Nanobody design against nascent polypeptide-associated complex protein

We begin with a methionine on a strand of our target, nascent polypeptide-associated complex protein. The CDR2 loop of the starting nanobody gathers around its flexible, oily side chain. The rest of the site combines methionine-rich helical segments with strands bearing valine, isoleucine, serine and glutamine.

Here is the target: MFGGMNPKKMQGMMKKMGISQTQMNVHRVIFEMEDGNVVIDEPSVVKIMMQGQETYQVAGEAREESSGGVSDADVDMVKEKTGKDEEEVRVALEECDGDIAEAIMKLS

And here is the starting nanobody: QVQLVESGGGLVQAGGSLRLSCAASGSISTITIDGWYRQAPGKQRELVAAILRSGRTSYADSVKGRFTISRDNAKNTVYLQMNSLKPGDTAVYYCNLLNLDPKDQRAYWGQGTQVTVSS

Every structure and outcome we discuss is computed, and none is measured in an experiment. Numbering runs sequentially along each chain, without an antibody numbering scheme.

Our methionine is the target's Met50. While CDR2 surrounds it, the binder's CDR1 and part of CDR3 lie across the strands, and its framework residues Tyr37, Leu47 and Trp109 meet methionines near the target's N terminus. Each trial changes the running best, which at first is the starting nanobody.

1. I31K, in CDR1, gives a large predicted loss. The binder's Ile31 rests against Ser44, Val46, Gln57 and Ala59 on the target's strands. With lysine there, the nanobody cannot be placed reliably, so we have no new contacts to inspect. A charged side chain is plausibly a poor substitute on this uncharged patch.

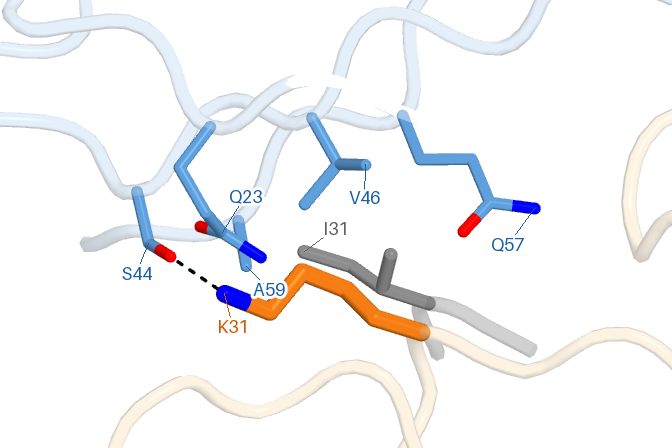
I31K is shown near the target's Ser44, Val46, Gln57 and Ala59, with the old side chain in gray, the new one in orange and target residues in blue. These views use one predicted model apiece and draw its polar contacts as dashes; the discussion ignores those that don't recur across predictions.

2. Next door, T30S leaves the prediction about level. The binder's threonine only grazes the target's Gln57, Val58 and Ala59, and serine does the same. The missing methyl group seems to matter little, and we keep Thr30.

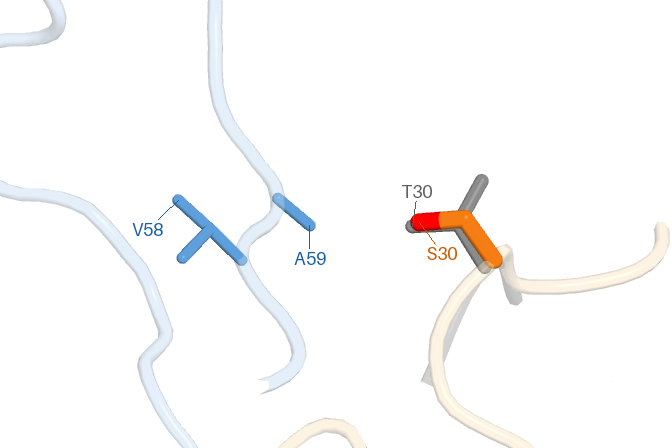
T30S appears beside the target's Val58 and Ala59.

3. L52V and S58M, both in CDR2, together bring a large predicted loss. The binder's Leu52 lies against the target's Ile48 and Met50. Its Ser58 nestles among the target's Ile19, Met50 and Gln51, hydrogen bonding to Gln51 and the Met17 backbone. The variant has no dependable pose. Shortening the leucine or removing the serine hydroxyl could each be costly, and we cannot separate them.

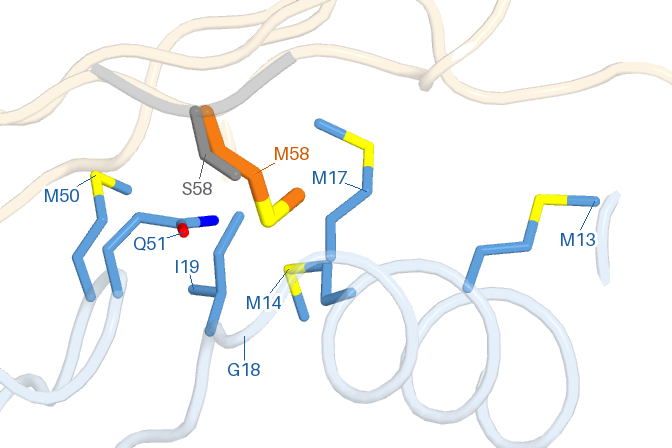
S58M is laid onto the earlier design's pose, near the target's Met17, Ile19, Met50 and Gln51.

4. Pairing A50Y in CDR2 with P102S in CDR3 produces a predicted loss. Alanine hardly reaches the target's Met17, Ile19 and Met50, whereas tyrosine presses against them and hydrogen bonds to the Met17 backbone. Serine loosens the contact that proline makes with the target's Gln23 and Ser44. Meanwhile, the binder's Ile33 and Leu52 both leave the target's Ile48, and Ile33 replaces Ser58 against the target's Ile19. The new contacts may cost more in rearrangement than they return.

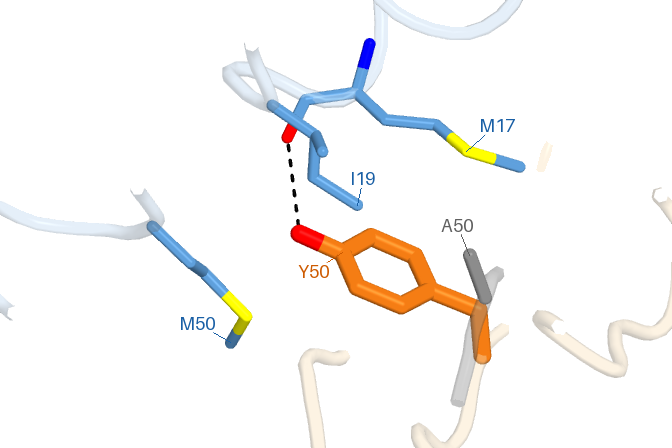
A50Y is drawn with the target's Met17, Ile19 and Met50.

5. With S58T in CDR2 and N96R in CDR3, we see a large predicted loss. Threonine keeps a hydroxyl but adds a branch where serine bonds to the target's Met17 backbone. Arginine adds length and charge where asparagine just brushes the target's Met10. Either might crowd the interface, but there is no trustworthy pose to tell us.

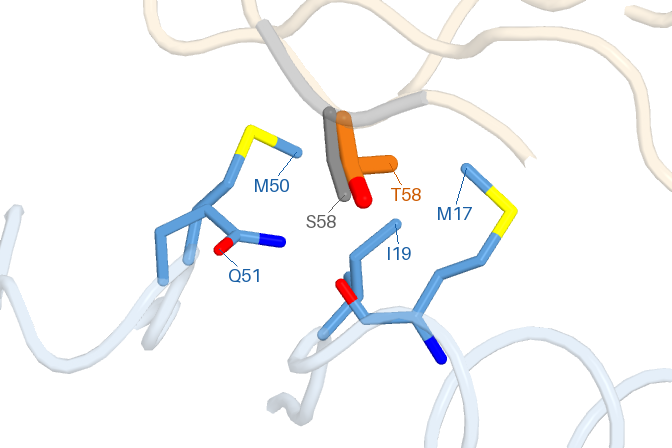
S58T is overlaid on the earlier design's pose, among the target's Met17, Ile19, Met50 and Gln51.

6. I33F in CDR1 comes with R106I in CDR3, and the result is a predicted loss. The binder's Ile33 touches the target's Ile48, while phenylalanine meets the helical Met14 instead. Arg106 skims the target's Met1 and Phe2, and its replacement finds no lasting partner. Leaving Ile48 is a possible cause, though the pairing prevents a firm assignment.

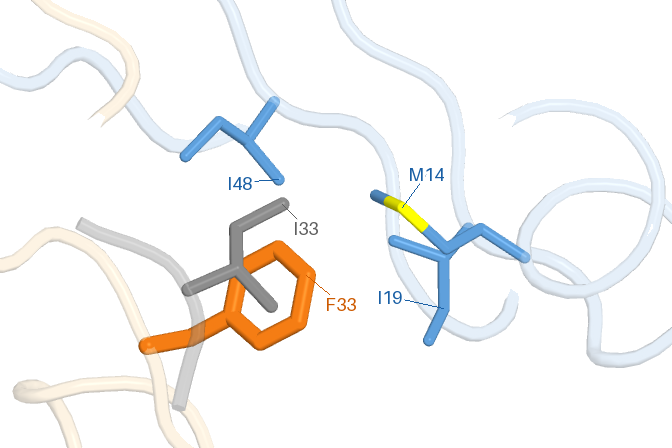
I33F is shown with the target's Met14, Ile19 and Ile48.

7. L52Y in CDR2 plus P102T in CDR3 leads to a large predicted loss. A bulky phenol ring replaces the leucine against the target's Ile48 and Met50, and threonine replaces the rigid proline beside its Gln23 and Ser44. No reliable complex emerges, so the contacts cannot explain which change matters.

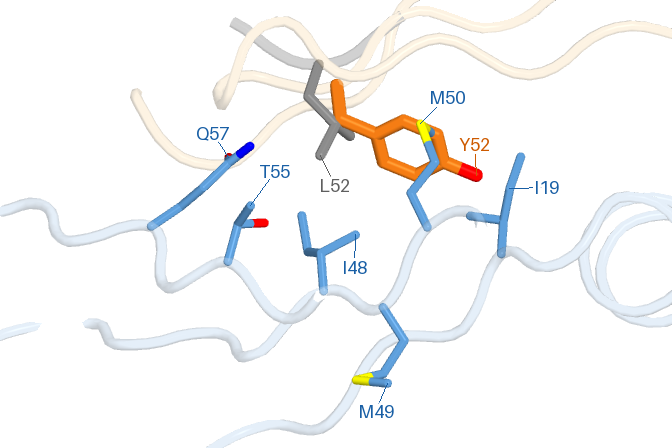
L52Y is placed on the earlier design's pose, near the target's Ile48, Met50, Thr55 and Gln57.

8. Combining A50Y and L52I in CDR2 yields a predicted loss. Tyrosine again bonds to the target's Met17 backbone and lies against Met17, Ile19 and Met50. The new isoleucine keeps leucine's contact with Met50 but misses Ile48. The whole pose shifts: despite some fresh contacts, the binder's Ile33, Arg45 and Leu47 lose the target's Ile48, Met5 and Met13, respectively. Both tyrosine variants lose packing at Ile48, which suggests that the ring displaces its neighbours.

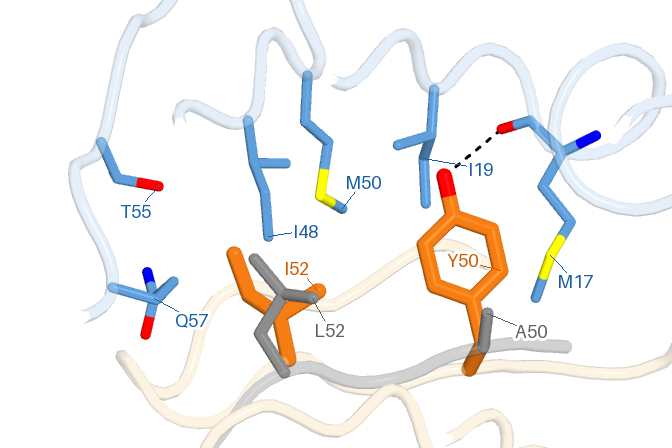
A50Y and L52I appear with the target's Met17, Ile19, Ile48 and Met50.

9. Back in CDR1, I31Y alone is a predicted loss. Isoleucine covers the patch around the target's Val46 and Ala59, but tyrosine makes no consistent contact at all. The binder's Ile33 also loses the target's Ile48, and its Leu100 loses Val46. We can infer that the ring fits poorly and unsettles nearby packing.

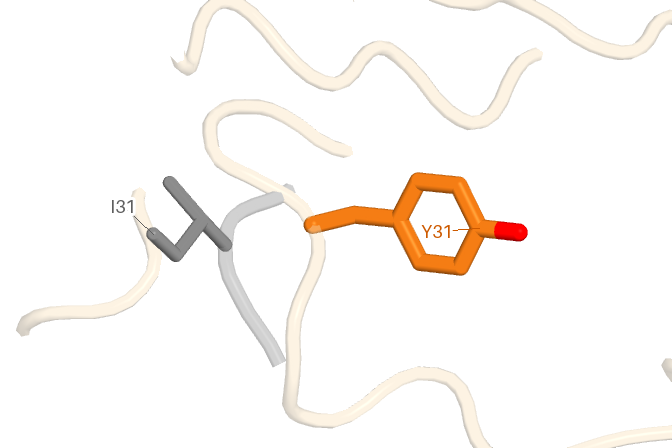
I31Y is shown with the old binder laid onto the new pose and no target residue close enough to draw.

10. P102S by itself makes essentially no predicted difference. This CDR3 position trades packing against the target's Gln23 and Ser44 for a backbone hydrogen bond to Ser44. Serine, unlike proline, has a backbone NH to offer. The binder's Gln105 picks up Gln23, while its Leu100 loses the target's Ile48. We keep proline, and A50Y becomes the likelier source of the loss in trial 4.

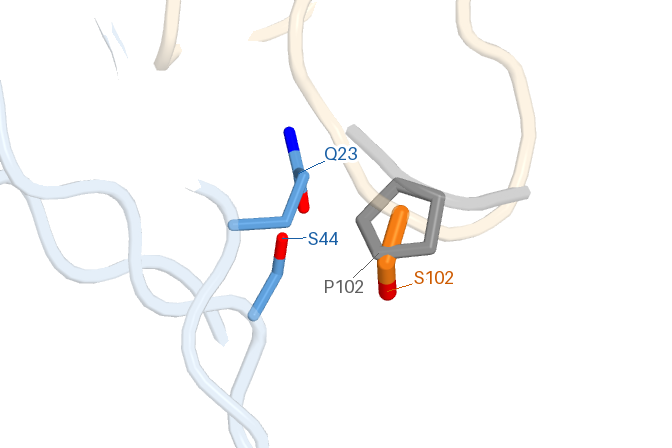
P102S sits beside the target's Gln23 and Ser44.

11. L52Y and S58W put two aromatic side chains into CDR2, for a large predicted loss. The original leucine and serine both touch the target's Met50, and the variant settles into no convincing pose. Crowding is a reasonable guess, although neither change is isolated.

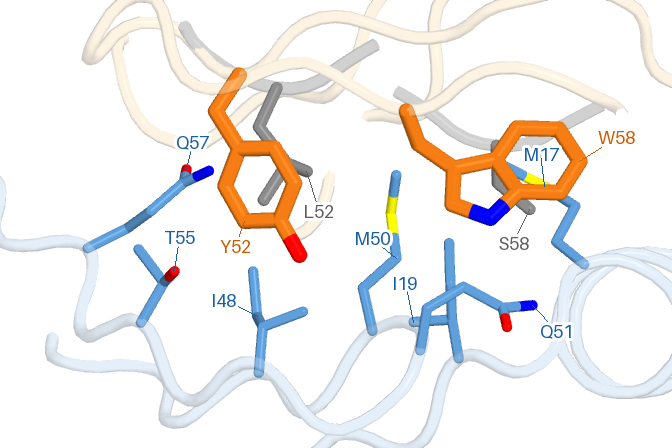
S58W and L52Y are drawn near the target's Met17, Ile19, Ile48, Met50 and Gln51.

12. T57A in CDR2 and R106G in CDR3 together give a predicted gain. Alanine, like threonine before it, only brushes the target's Met50 and Gln51. Glycine gives up arginine's faint contact with the target's Met1 and Phe2. These contacts do not explain the improvement, and neither change can claim it alone. Both go forward into the new running best.

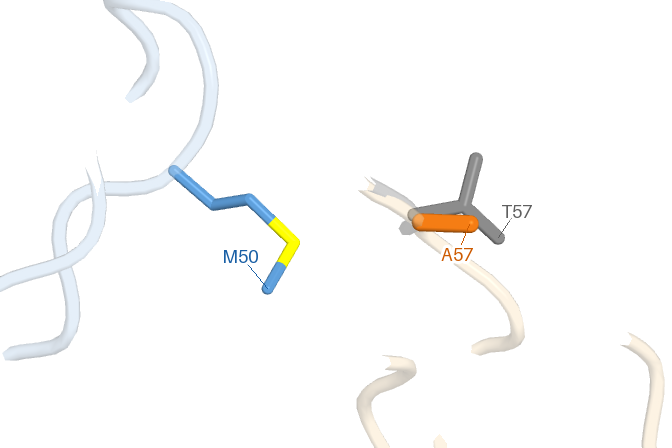
T57A is shown next to the target's Met50.

13. I31F, in CDR1, registers a predicted loss against that new running best. Phenylalanine retains contact with the target's Val46, Gln57, Val58 and Ala59, but loses Ser44. The binder's Asp101 also loses a hydrogen bond to Ser44, and its Ile33 leaves the target's Ile48. Taken with lysine and tyrosine, this suggests that position 31 needs isoleucine's compact shape as well as its hydrophobicity.

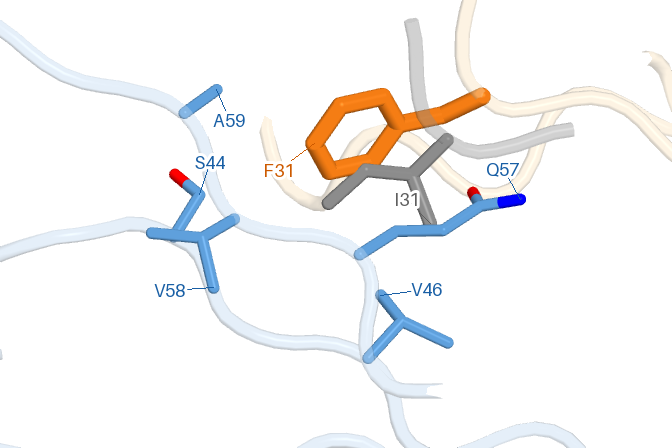
I31F appears among the target's Ser44, Val46, Gln57, Val58 and Ala59.

14. For R56L, in CDR2, the outcome is a predicted gain. Arginine lies against the target's Met50 and Gln53 and hydrogen bonds to the latter. Leucine keeps the packing without the bond, while elsewhere the binder's Ile33 drops a contact with the target's Met14. A nonpolar side chain probably suits Met50 better, and a hydrogen bond may be worth little when water competes for it. Leu56 joins the running best.

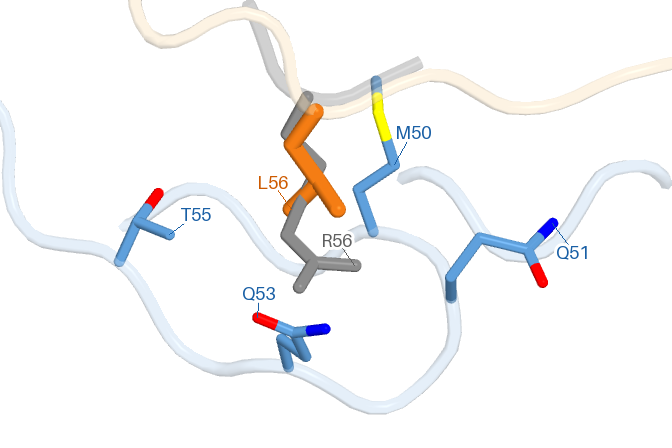
R56L is drawn with the target's Met50, Gln51, Gln53 and Thr55.

15. A107D, in CDR3, comes out roughly even in the prediction. Aspartate touches the target's Met10 just as alanine does, and the binder's Gln111 gains contact with the target's Phe2. Perhaps the charge can remain exposed to water here. The running best keeps alanine.

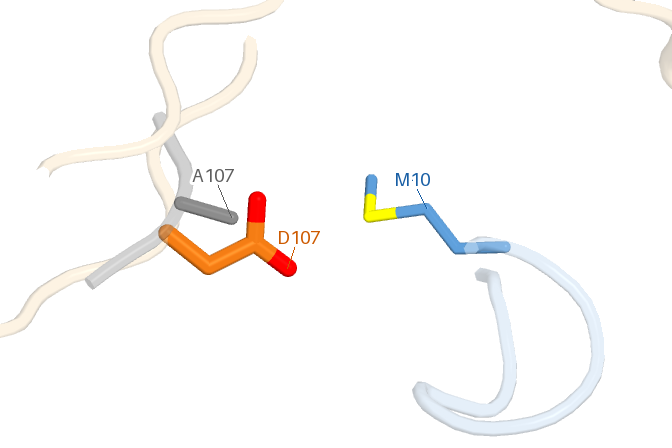
A107D is shown beside the target's Met10.

16. L100E, also in CDR3, causes a large predicted loss. Leucine spans the target's Gln21, Val46 and Ile48. Of these, glutamate keeps only Val46, and it adds a hydrogen bond to Ser44. The binder's Ile31 and Thr32 gain hydrogen bonds too, but Ile31 loses its packing against the target's Ser44, Val46 and Gln57. The new polar contacts apparently cannot pay for disrupting a hydrophobic patch and putting a charge on it.

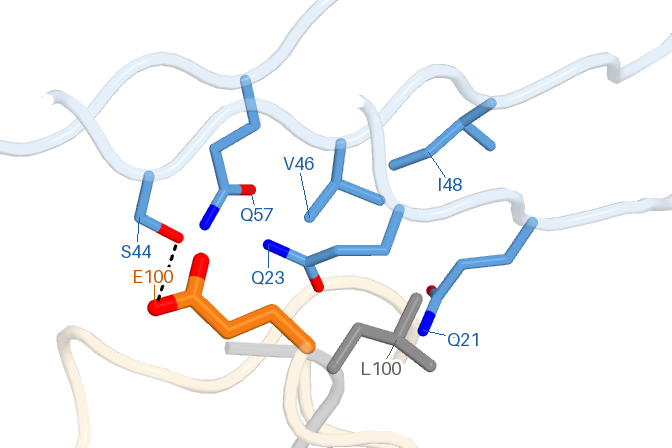
L100E appears with the target's Gln21, Ser44, Val46 and Ile48.

17. With I33W alone in CDR1, we get a large predicted loss. Tryptophan gives up isoleucine's contact with the target's Ile48 and lies against Met14 and Ile19. Phenylalanine makes a similar move in trial 6, so aromatic rings seem too large for the space by Ile48.

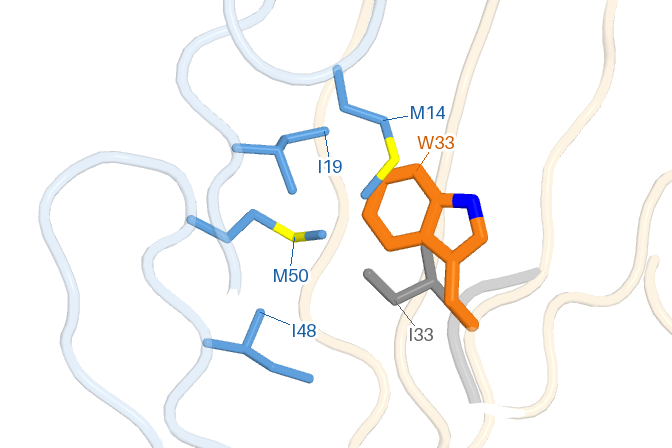
I33W is shown among the target's Met14, Ile19, Ile48 and Met50.

18. P102S, now made in the updated running best, is again neutral in the prediction. Proline's packing gives way to backbone and side-chain hydrogen bonds with the target's Ser44. Other contacts appear elsewhere, but the binder's Asp101 loses its own bond to Ser44. This looks like an even exchange, and proline stays.

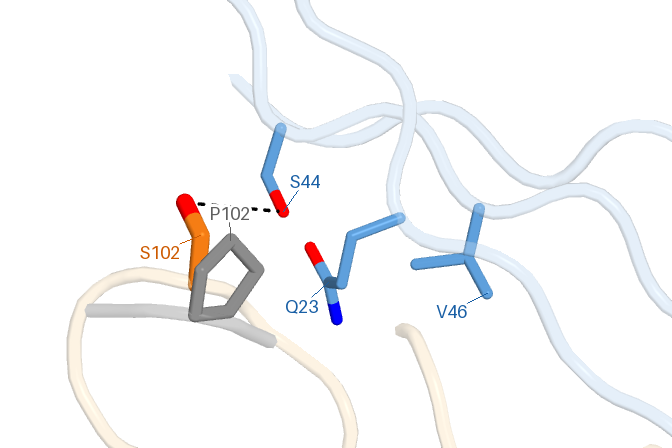
P102S is drawn near the target's Gln23, Ser44 and Val46.

19. L56H and S58L, both in CDR2, add up to a large predicted loss. Leu56 sits against the target's Met50 and Gln53, whereas histidine only grazes Met50 and Thr55. Leucine at position 58 touches the target's Met17, Ile19, Met50 and Gln51, but cannot make serine's bond to the Met17 backbone. The binder's Leu47 and Ala107 also lose the target's Met14 and Met10, respectively. Either change, or both, could be responsible.

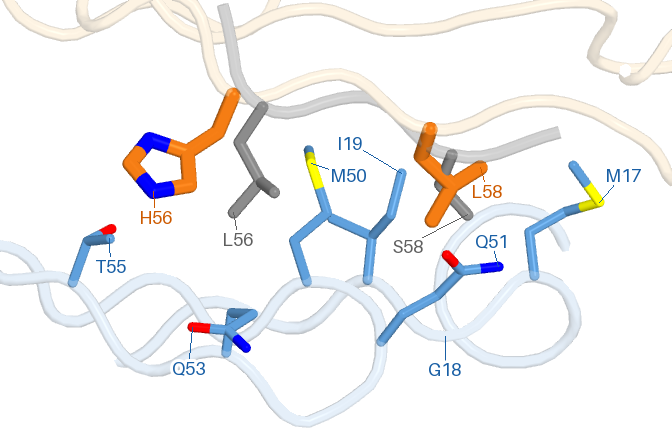
S58L and L56H appear with the target's Met17, Ile19, Met50, Gln51, Gln53 and Thr55.

The overall best is therefore the design from trial 14, carrying R56L, T57A and R106G. It shows a large predicted gain over the start, and confidence in its modelled interface is moderate.

Here is its sequence: QVQLVESGGGLVQAGGSLRLSCAASGSISTITIDGWYRQAPGKQRELVAAILRSGLASYADSVKGRFTISRDNAKNTVYLQMNSLKPGDTAVYYCNLLNLDPKDQGAYWGQGTQVTVSS

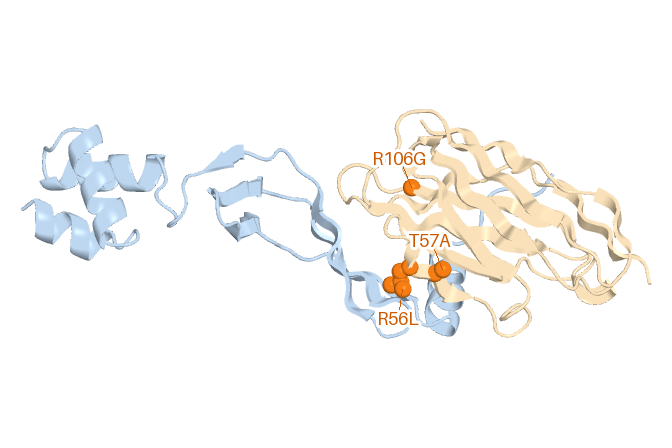
The whole final complex has the target in pale blue and the binder in pale orange, with side chains that differ from the start as orange spheres.

So what does this target want from a binder? The predictions favor aliphatic side chains across its strands: the binder's Ile31 on the patch around the target's Val46, Ile33 on Ile48, and Leu100 bridging both. Single changes argue against lysine or aromatic rings at binder position 31, tryptophan at 33 and glutamate at 100.

Around the target's Met50, the predictions favor leucine over arginine at binder position 56. They also support keeping Leu52, a small Ala50, and Ser58 with its bond to the target's Met17 backbone, though that evidence comes from paired changes. Ala57 and Gly106 are likewise favored only as a pair.

The binder's Tyr37, Arg45, Leu47, Leu98 and Trp109 cover the target's N-terminal methionines in the model, but remain untested. There is some latitude for serine at binder position 102 and aspartate at 107. Above all, the predictions favor preserving the close nonpolar fit over the target's Val46, Ile48 and Met50, and avoiding extra bulk or hydrogen bonds that come at its expense.